The starting design is a 72-residue minibinder modelled against a WD40 repeat domain-containing protein from Planotetraspora silvatica. It sits with its third strand paired along a target strand and its second helix lying across the adjoining surface. All structures and binding outcomes described here are computational predictions, not measurements.

Target sequence: MARATLTGHIDGVAAVVFRPDGTVLATVCRDRTARLWDVRSPYTPRPLGILEGHTDWIRGVAFSPDGIALATTSGDKAVRLWDVRSPNRPQQLAALKGHSAWVWGVAFSPDGTTLATAGGDNIVRLWRAAEGG

Starting design: MPRPTYKIFERDGVTFVLISYPDGTQELVEFASLSRDEQRRALREERKGRPLTPDERENAEALVEWRDRRRQ

Predicted structure:
């Protein structure tokens, strides 16, 4: 038996990722939600916020290097960004559109200014919000 | 050889440039942060472009919000 389990998703969980500081886990699911969990103790994990908005299975998830943003990718062809600075109260940002098929992969650049997304349209897209100063 | 497209817009008193590259890459920058030559290029190329699609407008808003959150 696992020492603790994280319940709440009602379908297959497609991916998990830790926030860079190791205290928050993000999970994404075929139930079209992502969930955040306080995992500071592996014995007593606690649910935090729920991320709703995708209209198809969520396939990919990544934290920004500073841990304040989360990206999710989905069969609804959208890449969504979320402000997760306060993981109890995540805030949905607008979606990034342009892929013409399911979006599978997602990663942030190490400096946090660029997001890469990989789609079933055979395209890797880069989305950059360059540092202005 | 295809060229990047440029769209200039204002939000909350800040003028932004959305640059869309032929490979599908998009970059959002502040107009004021560009060199004078880059500003002139952005203005020139923006005149040649089409209006933003709703998706491109939504993408630009998301990129602005993402940039703003990092500044805190």
């Amino acid at each position: 038996m696992a020492r603790a389990t994280l319940t709440g998703h009602i379908d297959g969980v497609a991916a998990v990722v830790f926030r860079p500081d190791g205290t928050v886990l993000a999970t994404v699911c075929r139930d079209r939600t992502a969930r955040l969990w306080d995992v500071r103790s592996p014995y007593t994990p606690r649910p935090l916020g729920i991320l709703e908005g995708h209209t198809d299975w969520i396939r990919g998830v990544a934290f920004s290097p500073d841990g304040i943003a989360l990206a999710t990718t989905s069969g609804d062809k959208a890449v969504r960004l979320w402000d997760v600075r306060s993981p109890n109260r995540p805030q949905q940002l607008a979606a990034l559109k342009g892929h013409s098929a399911w979006v599978w992969g997602v990663a942030f650049s190490p400096d946090g200014t660029t997001l890469a997304t990989a789609g079933g349209d055979n395209i890797v897209r880069l989305w950059r919000a360059a540092e202005g100063g | 050889m295809p060229r990047p497209t440029y769209k200039i817009f204002e939000r909350d008193g800040v003028t932004f440039v959305l640059i869309s590259y032929p490979d599908g890459t998009q970059e959002l920058v502040e107009f004021a942060s560009l060199s004078r030559d880059e500003q002139r290029r952005a203005l020139r190329e923006e005149r040649k472009g089409r209006p933003l699609t709703p998706d491109e407008r939504e993408n630009a808003e998301a990129l602005v919000e993402w940039r703003d959150r990092r500044r805190q």

Binder Gln26 and Leu28 form backbone hydrogen bonds with target Leu126, Arg128 and Ala130, and binder Glu27 makes a salt bridge with Arg128. The helix runs from target Lys97 past Leu96, Ala94 and Leu93 toward Asp83, placing binder Trp66 among target Leu81, Phe108, Thr113, Thr114, Leu115 and Ala129. Each variant edits the current lead, initially this design, and is compared with it. Edited residues always belong to the binder.

The first variant changes Arg70 to His. The arginine rests against target Thr113, hydrogen-bonds to the Ala129 backbone and forms a salt bridge with Glu131. The edit is disfavored by the calculation. The binder cannot be placed reliably, perhaps because the shorter, mostly neutral histidine cannot reproduce those polar contacts.

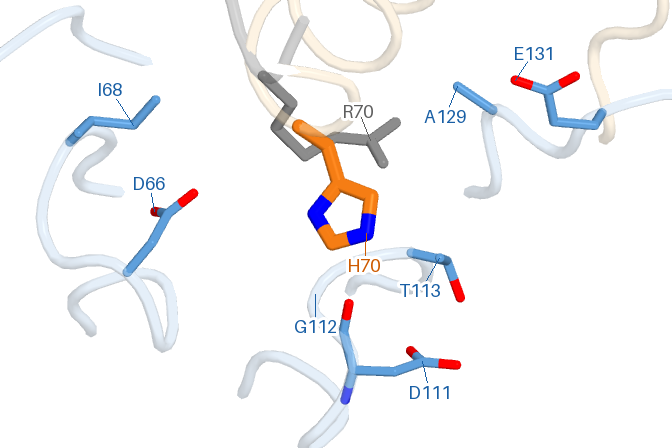
Arg70 to His near target Thr113, Ala129 and Glu131, with the old side chain in gray, the new one in orange and target residues in blue. Dashes in these pictures mark polar contacts in a single prediction; the discussion ignores those that don't recur across predictions.

Arg69 to Ile replaces a helix residue that lies against target Leu93, forms a salt bridge with Asp83 and hydrogen-bonds to Arg85 and Gln91. The calculation strongly favors this variant, which becomes the current lead. Ile69 nestles against target Ile68, Asp83 and Arg85. Elsewhere, binder Glu58 gains contact with target Ala95, Glu65 a hydrogen bond to the Ala94 backbone, and Arg70 contact with Ile68. A compact hydrophobic group probably seats the helix better than the long, charged one.

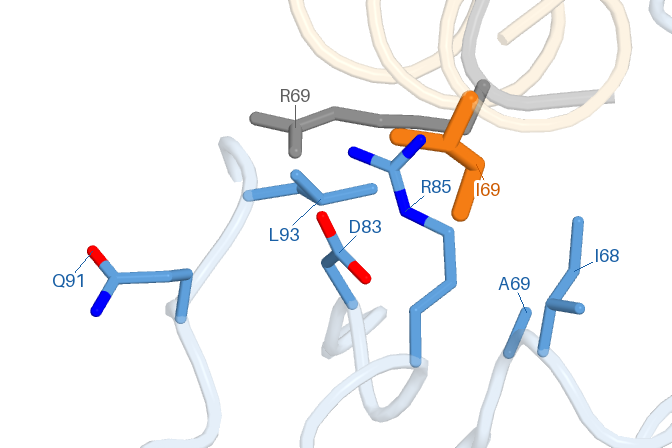
Arg69 to Ile, with target Ile68, Asp83, Arg85 and Leu93.

Glu58 to Lys reverses the charge of a residue that touches target Ala95, hydrogen-bonds to its backbone and pairs with Lys97. This variant is disfavored. Lys58 only grazes Ala94 and Ala95, and the likely costs are the lost hydrogen bond and a positive charge close to Lys97.

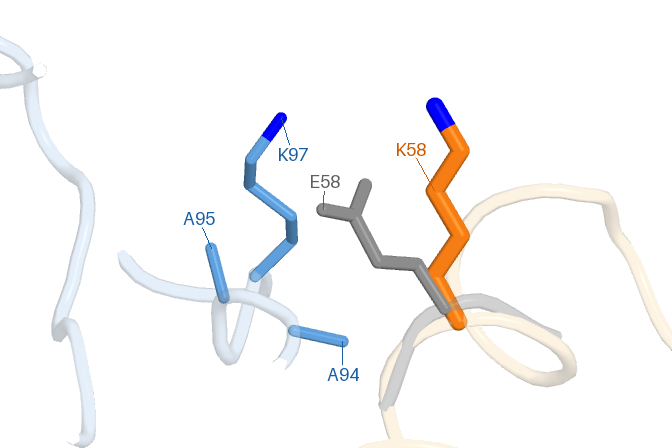
Glu58 to Lys, with target Ala94, Ala95 and Lys97.

Asn59, which lies against target Leu96 and Lys97 and hydrogen-bonds to the Lys97 backbone, is next changed to Phe. The calculation strongly disfavors the edit and yields no dependable arrangement of the complex. The ring cannot make that bond and may be too large for the space.

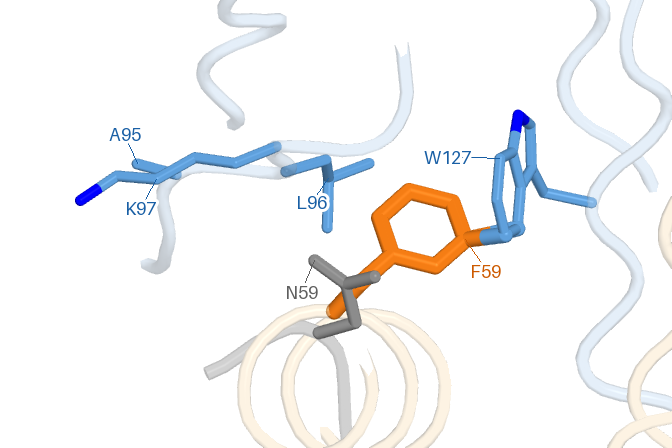
Asn59 to Phe, with target Leu96, Lys97 and Trp127.

Gln72 to Asp alters the binder's last residue, which only brushes target Arg85. The result is essentially unchanged, and the edit is not kept. Asp72 stays just as peripheral, so its charge apparently gains little from the nearby arginine.

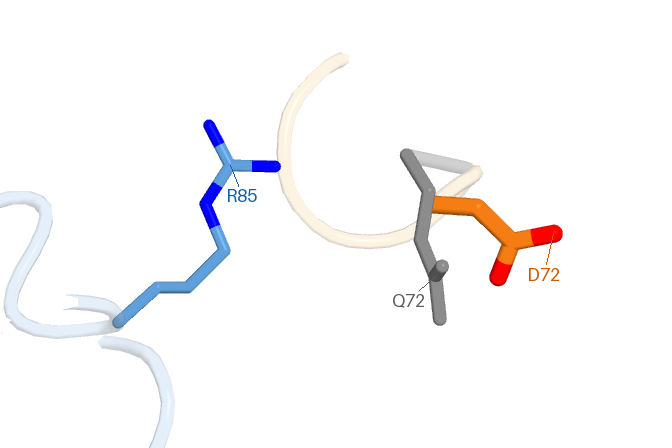
Gln72 to Asp beside target Arg85.

The next variant combines Glu61 to Ile, Leu63 to Ala and Glu65 to Ser. Glu61 skims target Ala94, Leu63 contacts Leu96 and Ala129, and Glu65 lies on Leu93 while bonding to the Ala94 backbone. The combination is strongly disfavored, and its placement is uncertain. Shortening Leu63 and Glu65 plausibly strips packing from the helix, although no edit is isolated.

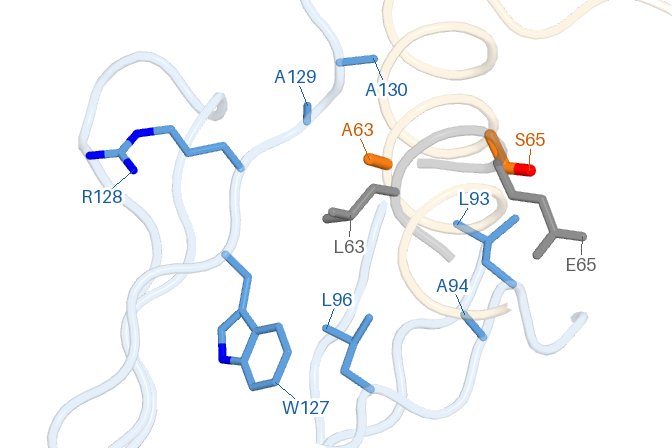
Leu63 to Ala and Glu65 to Ser, with target Leu93, Ala94, Leu96 and Ala129.

Asn59 to His puts a polar ring in place of the amide that meets target Leu96 and Lys97. The calculation disfavors it by a wide margin, again without settling on a reliable complex. Together with the Phe result, this suggests that the site needs the size and bonding geometry of asparagine, and that polarity alone is insufficient.

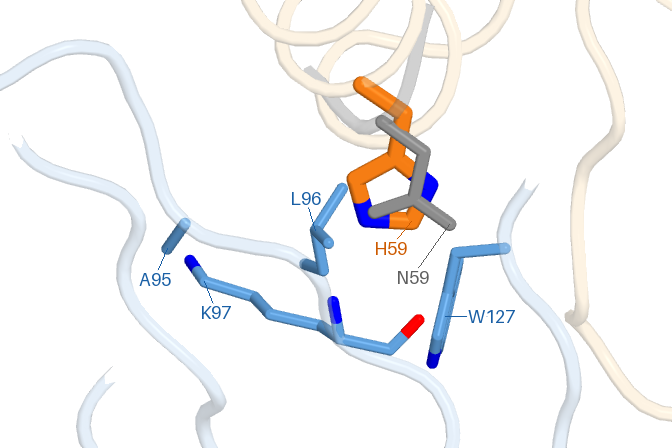
Asn59 to His, with target Leu96, Lys97 and Trp127.

Gln26 to Thr edits the strand residue that pairs through its backbone with target Leu126 and Arg128 and rests against Trp127. This variant is favored and becomes the current lead. Thr26 makes the same contacts, so they do not explain the gain. Threonine is branched at its beta carbon and suits strands well, which may steady the pairing.

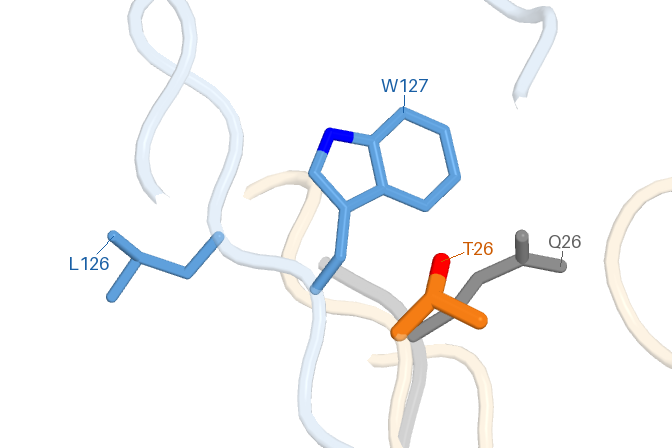
Gln26 to Thr, with target Leu126 and Trp127.

Thr26 to Leu, Asn59 to Ala and Ile69 to Arg are then made together. Thr26 pairs with the target strand, Asn59 contacts target Leu96, Lys97 and now Trp127, and Ile69 meets Ile68, Asp83 and Arg85. The set is strongly disfavored. Leu26 preserves the pairing, but Ala59 retains only Trp127. Arg69 recovers the Asp83 salt bridge, while it and binder Arg70 lose target Ile68, and binder Glu58 loses its packing against Ala95. Undoing the earlier gain at position 69 probably contributes, though the other edits may too.

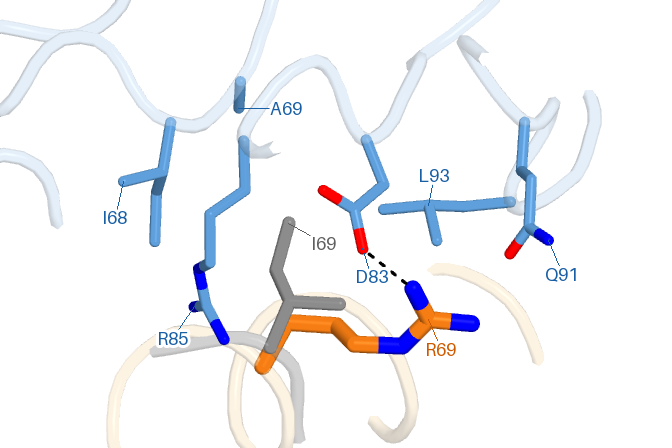
Ile69 to Arg, with target Ile68, Asp83 and Arg85.

Another variant joins Thr26 to Ser, Glu58 to Lys and Glu61 to Ala, at residues that contact target Trp127, Ala95 and Lys97, and Ala94, respectively. The calculation strongly disfavors it and leaves the binder's position in doubt. Lys58 was already unfavorable alone, and losing the threonine branch may add to the cost.

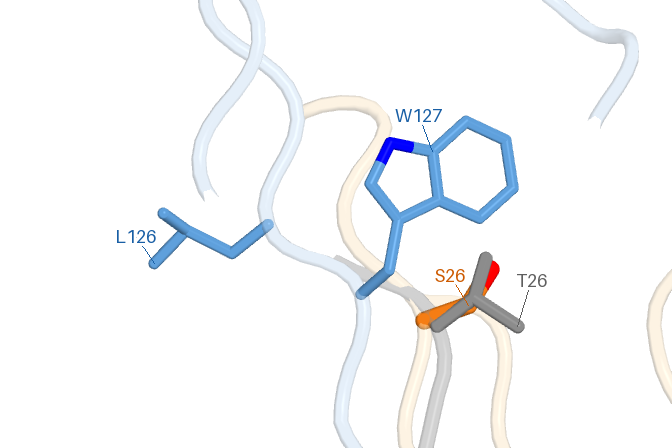
Thr26 to Ser, with target Leu126 and Trp127.

Glu61 to Asp shortens a side chain that leans on target Ala94. The calculation is indifferent, and the current lead stands. Asp61 hardly reaches Ala94, suggesting that this contact contributes little.

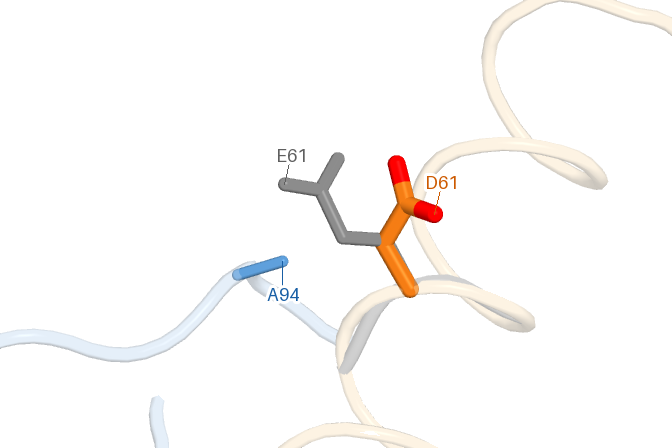
Glu61 to Asp beside target Ala94.

Asp55 to Glu, Glu58 to Ser and Glu61 to Arg follow as a group. Asp55 touches target Lys97, Glu58 engages Ala95 and Lys97, and Glu61 touches Ala94. The variant comes out about level and is not carried forward. Glu55 and Arg61 keep their predecessors' contacts, and binder Arg70 gains a hydrogen bond to the target Gly112 backbone. Ser58 holds the Ala95 backbone bond without the Lys97 salt bridge, which therefore seems dispensable in this setting.

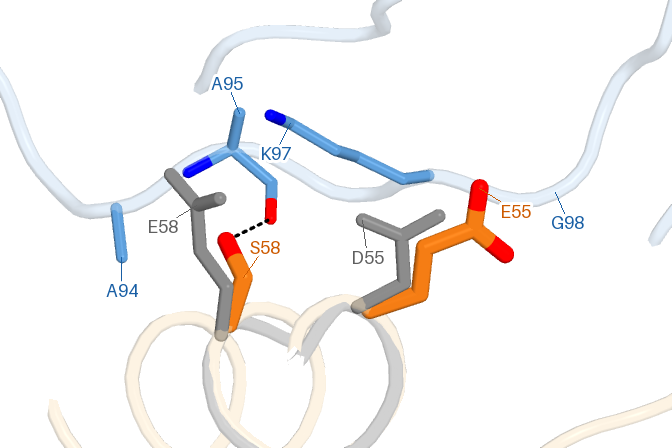
Glu58 to Ser and Asp55 to Glu, with target Ala94, Ala95 and Lys97.

Glu30 to Gln, Glu58 to Lys and Glu65 to Asp make up the next variant. Glu30 contacts target Gly132, Glu58 bonds to Ala95 and Lys97, and Glu65 meets Leu93 and the Ala94 backbone. The calculation strongly disfavors these edits. Gln30 keeps its contact and binder Arg70 reaches Gly112, but Lys58 loses both of its polar links and Asp65 loses the Ala94 hydrogen bond. These losses along the target loop are a plausible joint cause.

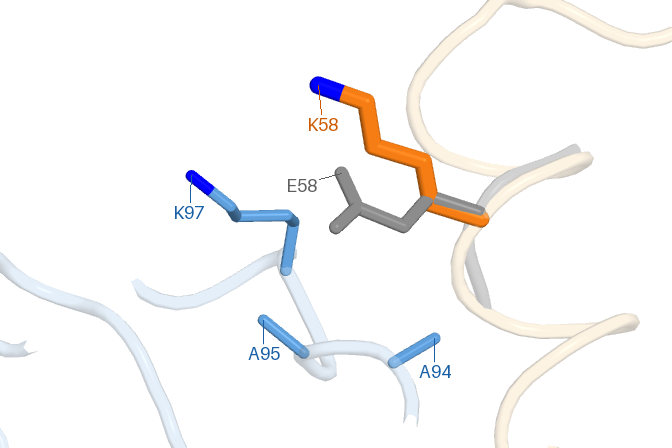
Glu58 to Lys, with target Ala94, Ala95 and Lys97.

Ser33 to Asn changes a loop residue in marginal contact with target Gly132. It makes no appreciable difference and is not retained. Asn33 instead brushes Glu131, consistent with a position at the fringe of the interface.

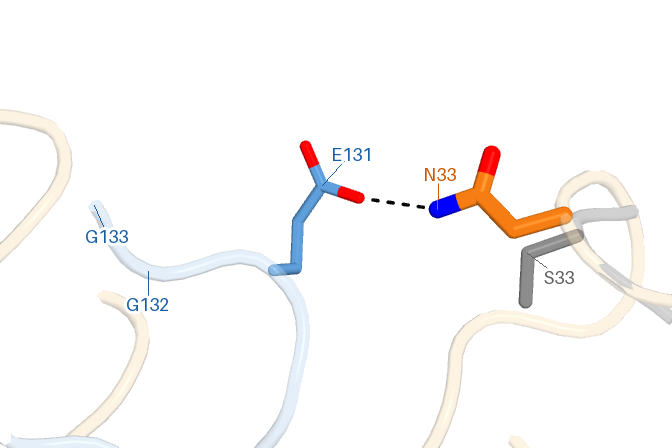
Ser33 to Asn, with target Glu131 and Gly132.

Thr26 to Asp introduces a charge where the binder pairs with target Leu126 and Arg128 and contacts Trp127. The edit is strongly disfavored. Those contacts all persist, and binder Arg70 even adds the Gly112 bond, so contacts alone do not account for the result. Aspartate is a poor strand former, and its charge may be costly to shelter beside the tryptophan.

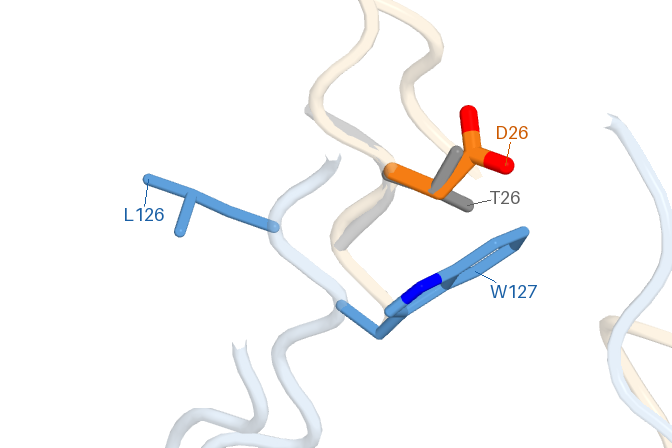
Thr26 to Asp, with target Leu126 and Trp127.

Thr26 to Met, Glu58 to Gln and Trp66 to Val together affect the strand pairing, the links to target Ala95 and Lys97, and the large contact around Leu81, Phe108 and Leu115. The calculation strongly disfavors this variant and finds no trustworthy placement. Valine would leave much of the tryptophan's space empty, a likely cause that cannot be separated from the other edits.

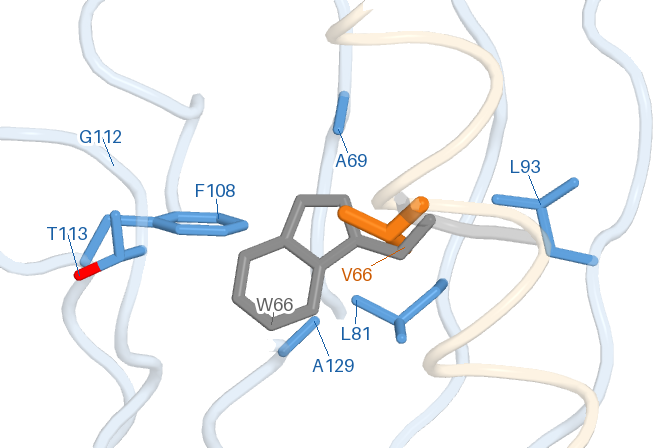
Trp66 to Val, with target Leu81, Phe108, Thr113 and Ala129.

Glu58 to Trp places a large aromatic group where the glutamate bonds to target Ala95 and Lys97. It is heavily disfavored. Trp58 makes only glancing contact with Ala94 and Ala95, apparently giving up the polar interactions without finding hydrophobic packing in return.

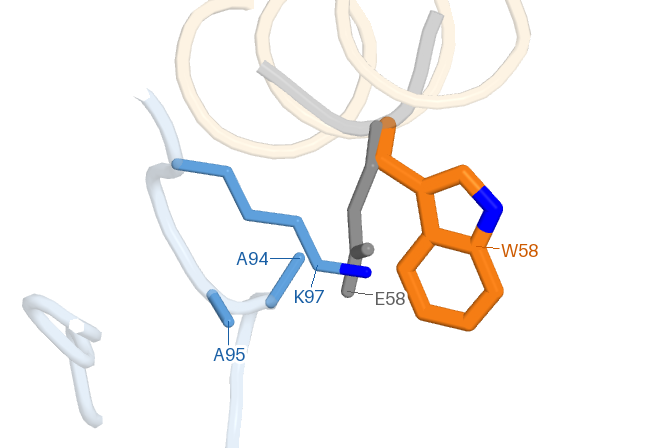
Glu58 to Trp, with target Ala94, Ala95 and Lys97.

Val14 to Ile, Glu58 to Ser and Glu61 to Asp are combined next. Val14, in the second strand, has no consistent target contact, while Glu58 engages target Ala95 and Lys97 and Glu61 touches Ala94. The calculation favors the variant, and all three edits pass into the current lead. Ser58 keeps the Ala95 backbone bond, Asp61 scarcely reaches Ala94, and binder Arg70 gains the Gly112 bond, as it also did in disfavored variants. Ile14 likewise lacks a lasting contact with the target but might improve the binder's own packing. The contacts do not explain the gain, and no single edit can be credited.

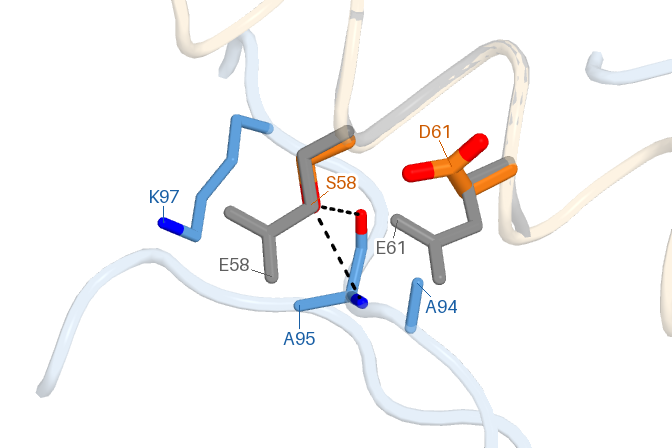
Glu58 to Ser and Glu61 to Asp, with target Ala94, Ala95 and Lys97.

Arg70 to Leu replaces a side chain that now contacts target Ile68 and hydrogen-bonds to the backbones of Gly112 and Ala129. The edit is disfavored. Leu70 only skims these residues and Asp66. Binder Trp66 gains contact with target Arg128, but Leu63 loses Ala129 and Ile69 loses Ile68. As with histidine, the likely deficit is arginine's long reach to backbone carbonyls.

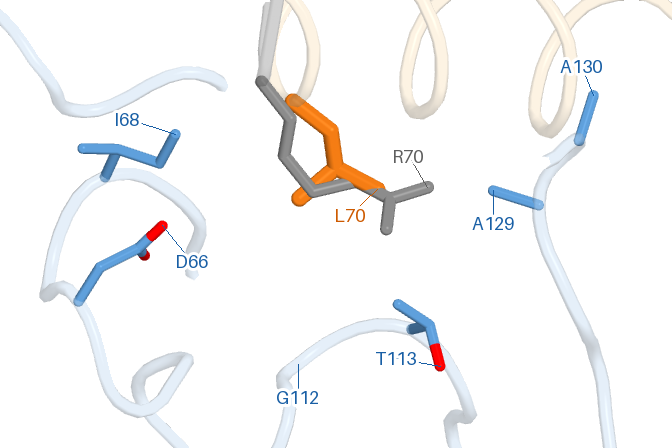
Arg70 to Leu, with target Ile68, Gly112 and Ala129.

The best design overall carries Val14 to Ile, Gln26 to Thr, Glu58 to Ser, Glu61 to Asp and Arg69 to Ile. The calculation strongly favors it over the start and predicts its interface with confidence.

Final design: MPRPTYKIFERDGITFVLISYPDGTTELVEFASLSRDEQRRALREERKGRPLTPDERSNADALVEWRDIRRQ

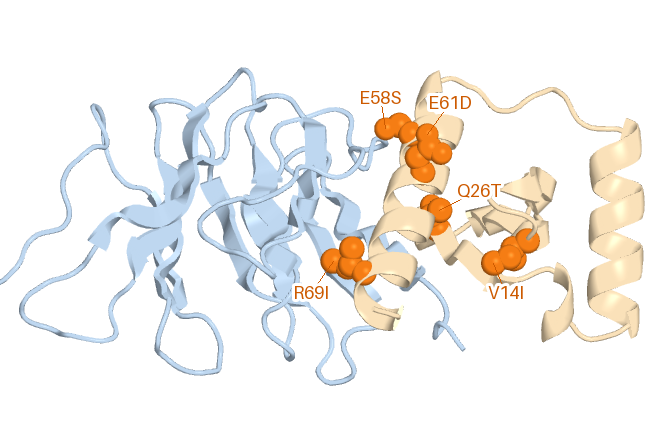
The whole final complex, with the target in pale blue, the binder in pale orange and the side chains that differ from the start as orange spheres.

For this target, the predictions favor a binder that pairs a strand with target Leu126 to Ala130 and packs a helix alongside. In the strand, threonine is preferred at position 26, with Glu27 meeting target Arg128 and Leu28 extending the backbone pairing. The helix's hydrophobic contact rests on Leu63 and Trp66, although both were edited only in combinations, and on a compact nonpolar residue at 69, where isoleucine is much preferred to arginine despite the lost salt bridge.

Around that core, the predictions favor polar side chains that bond to the target's backbone: Ser or Glu at 58 for Ala95, Asn59 for Lys97, Glu65 for Ala94, and Arg70 for Gly112 and Ala129. Positions 33, 61 and 72 appear tolerant of the modest changes tried. The calculation argues against Asp at 26, Lys or Trp at 58, rings at 59, and His or Leu at 70.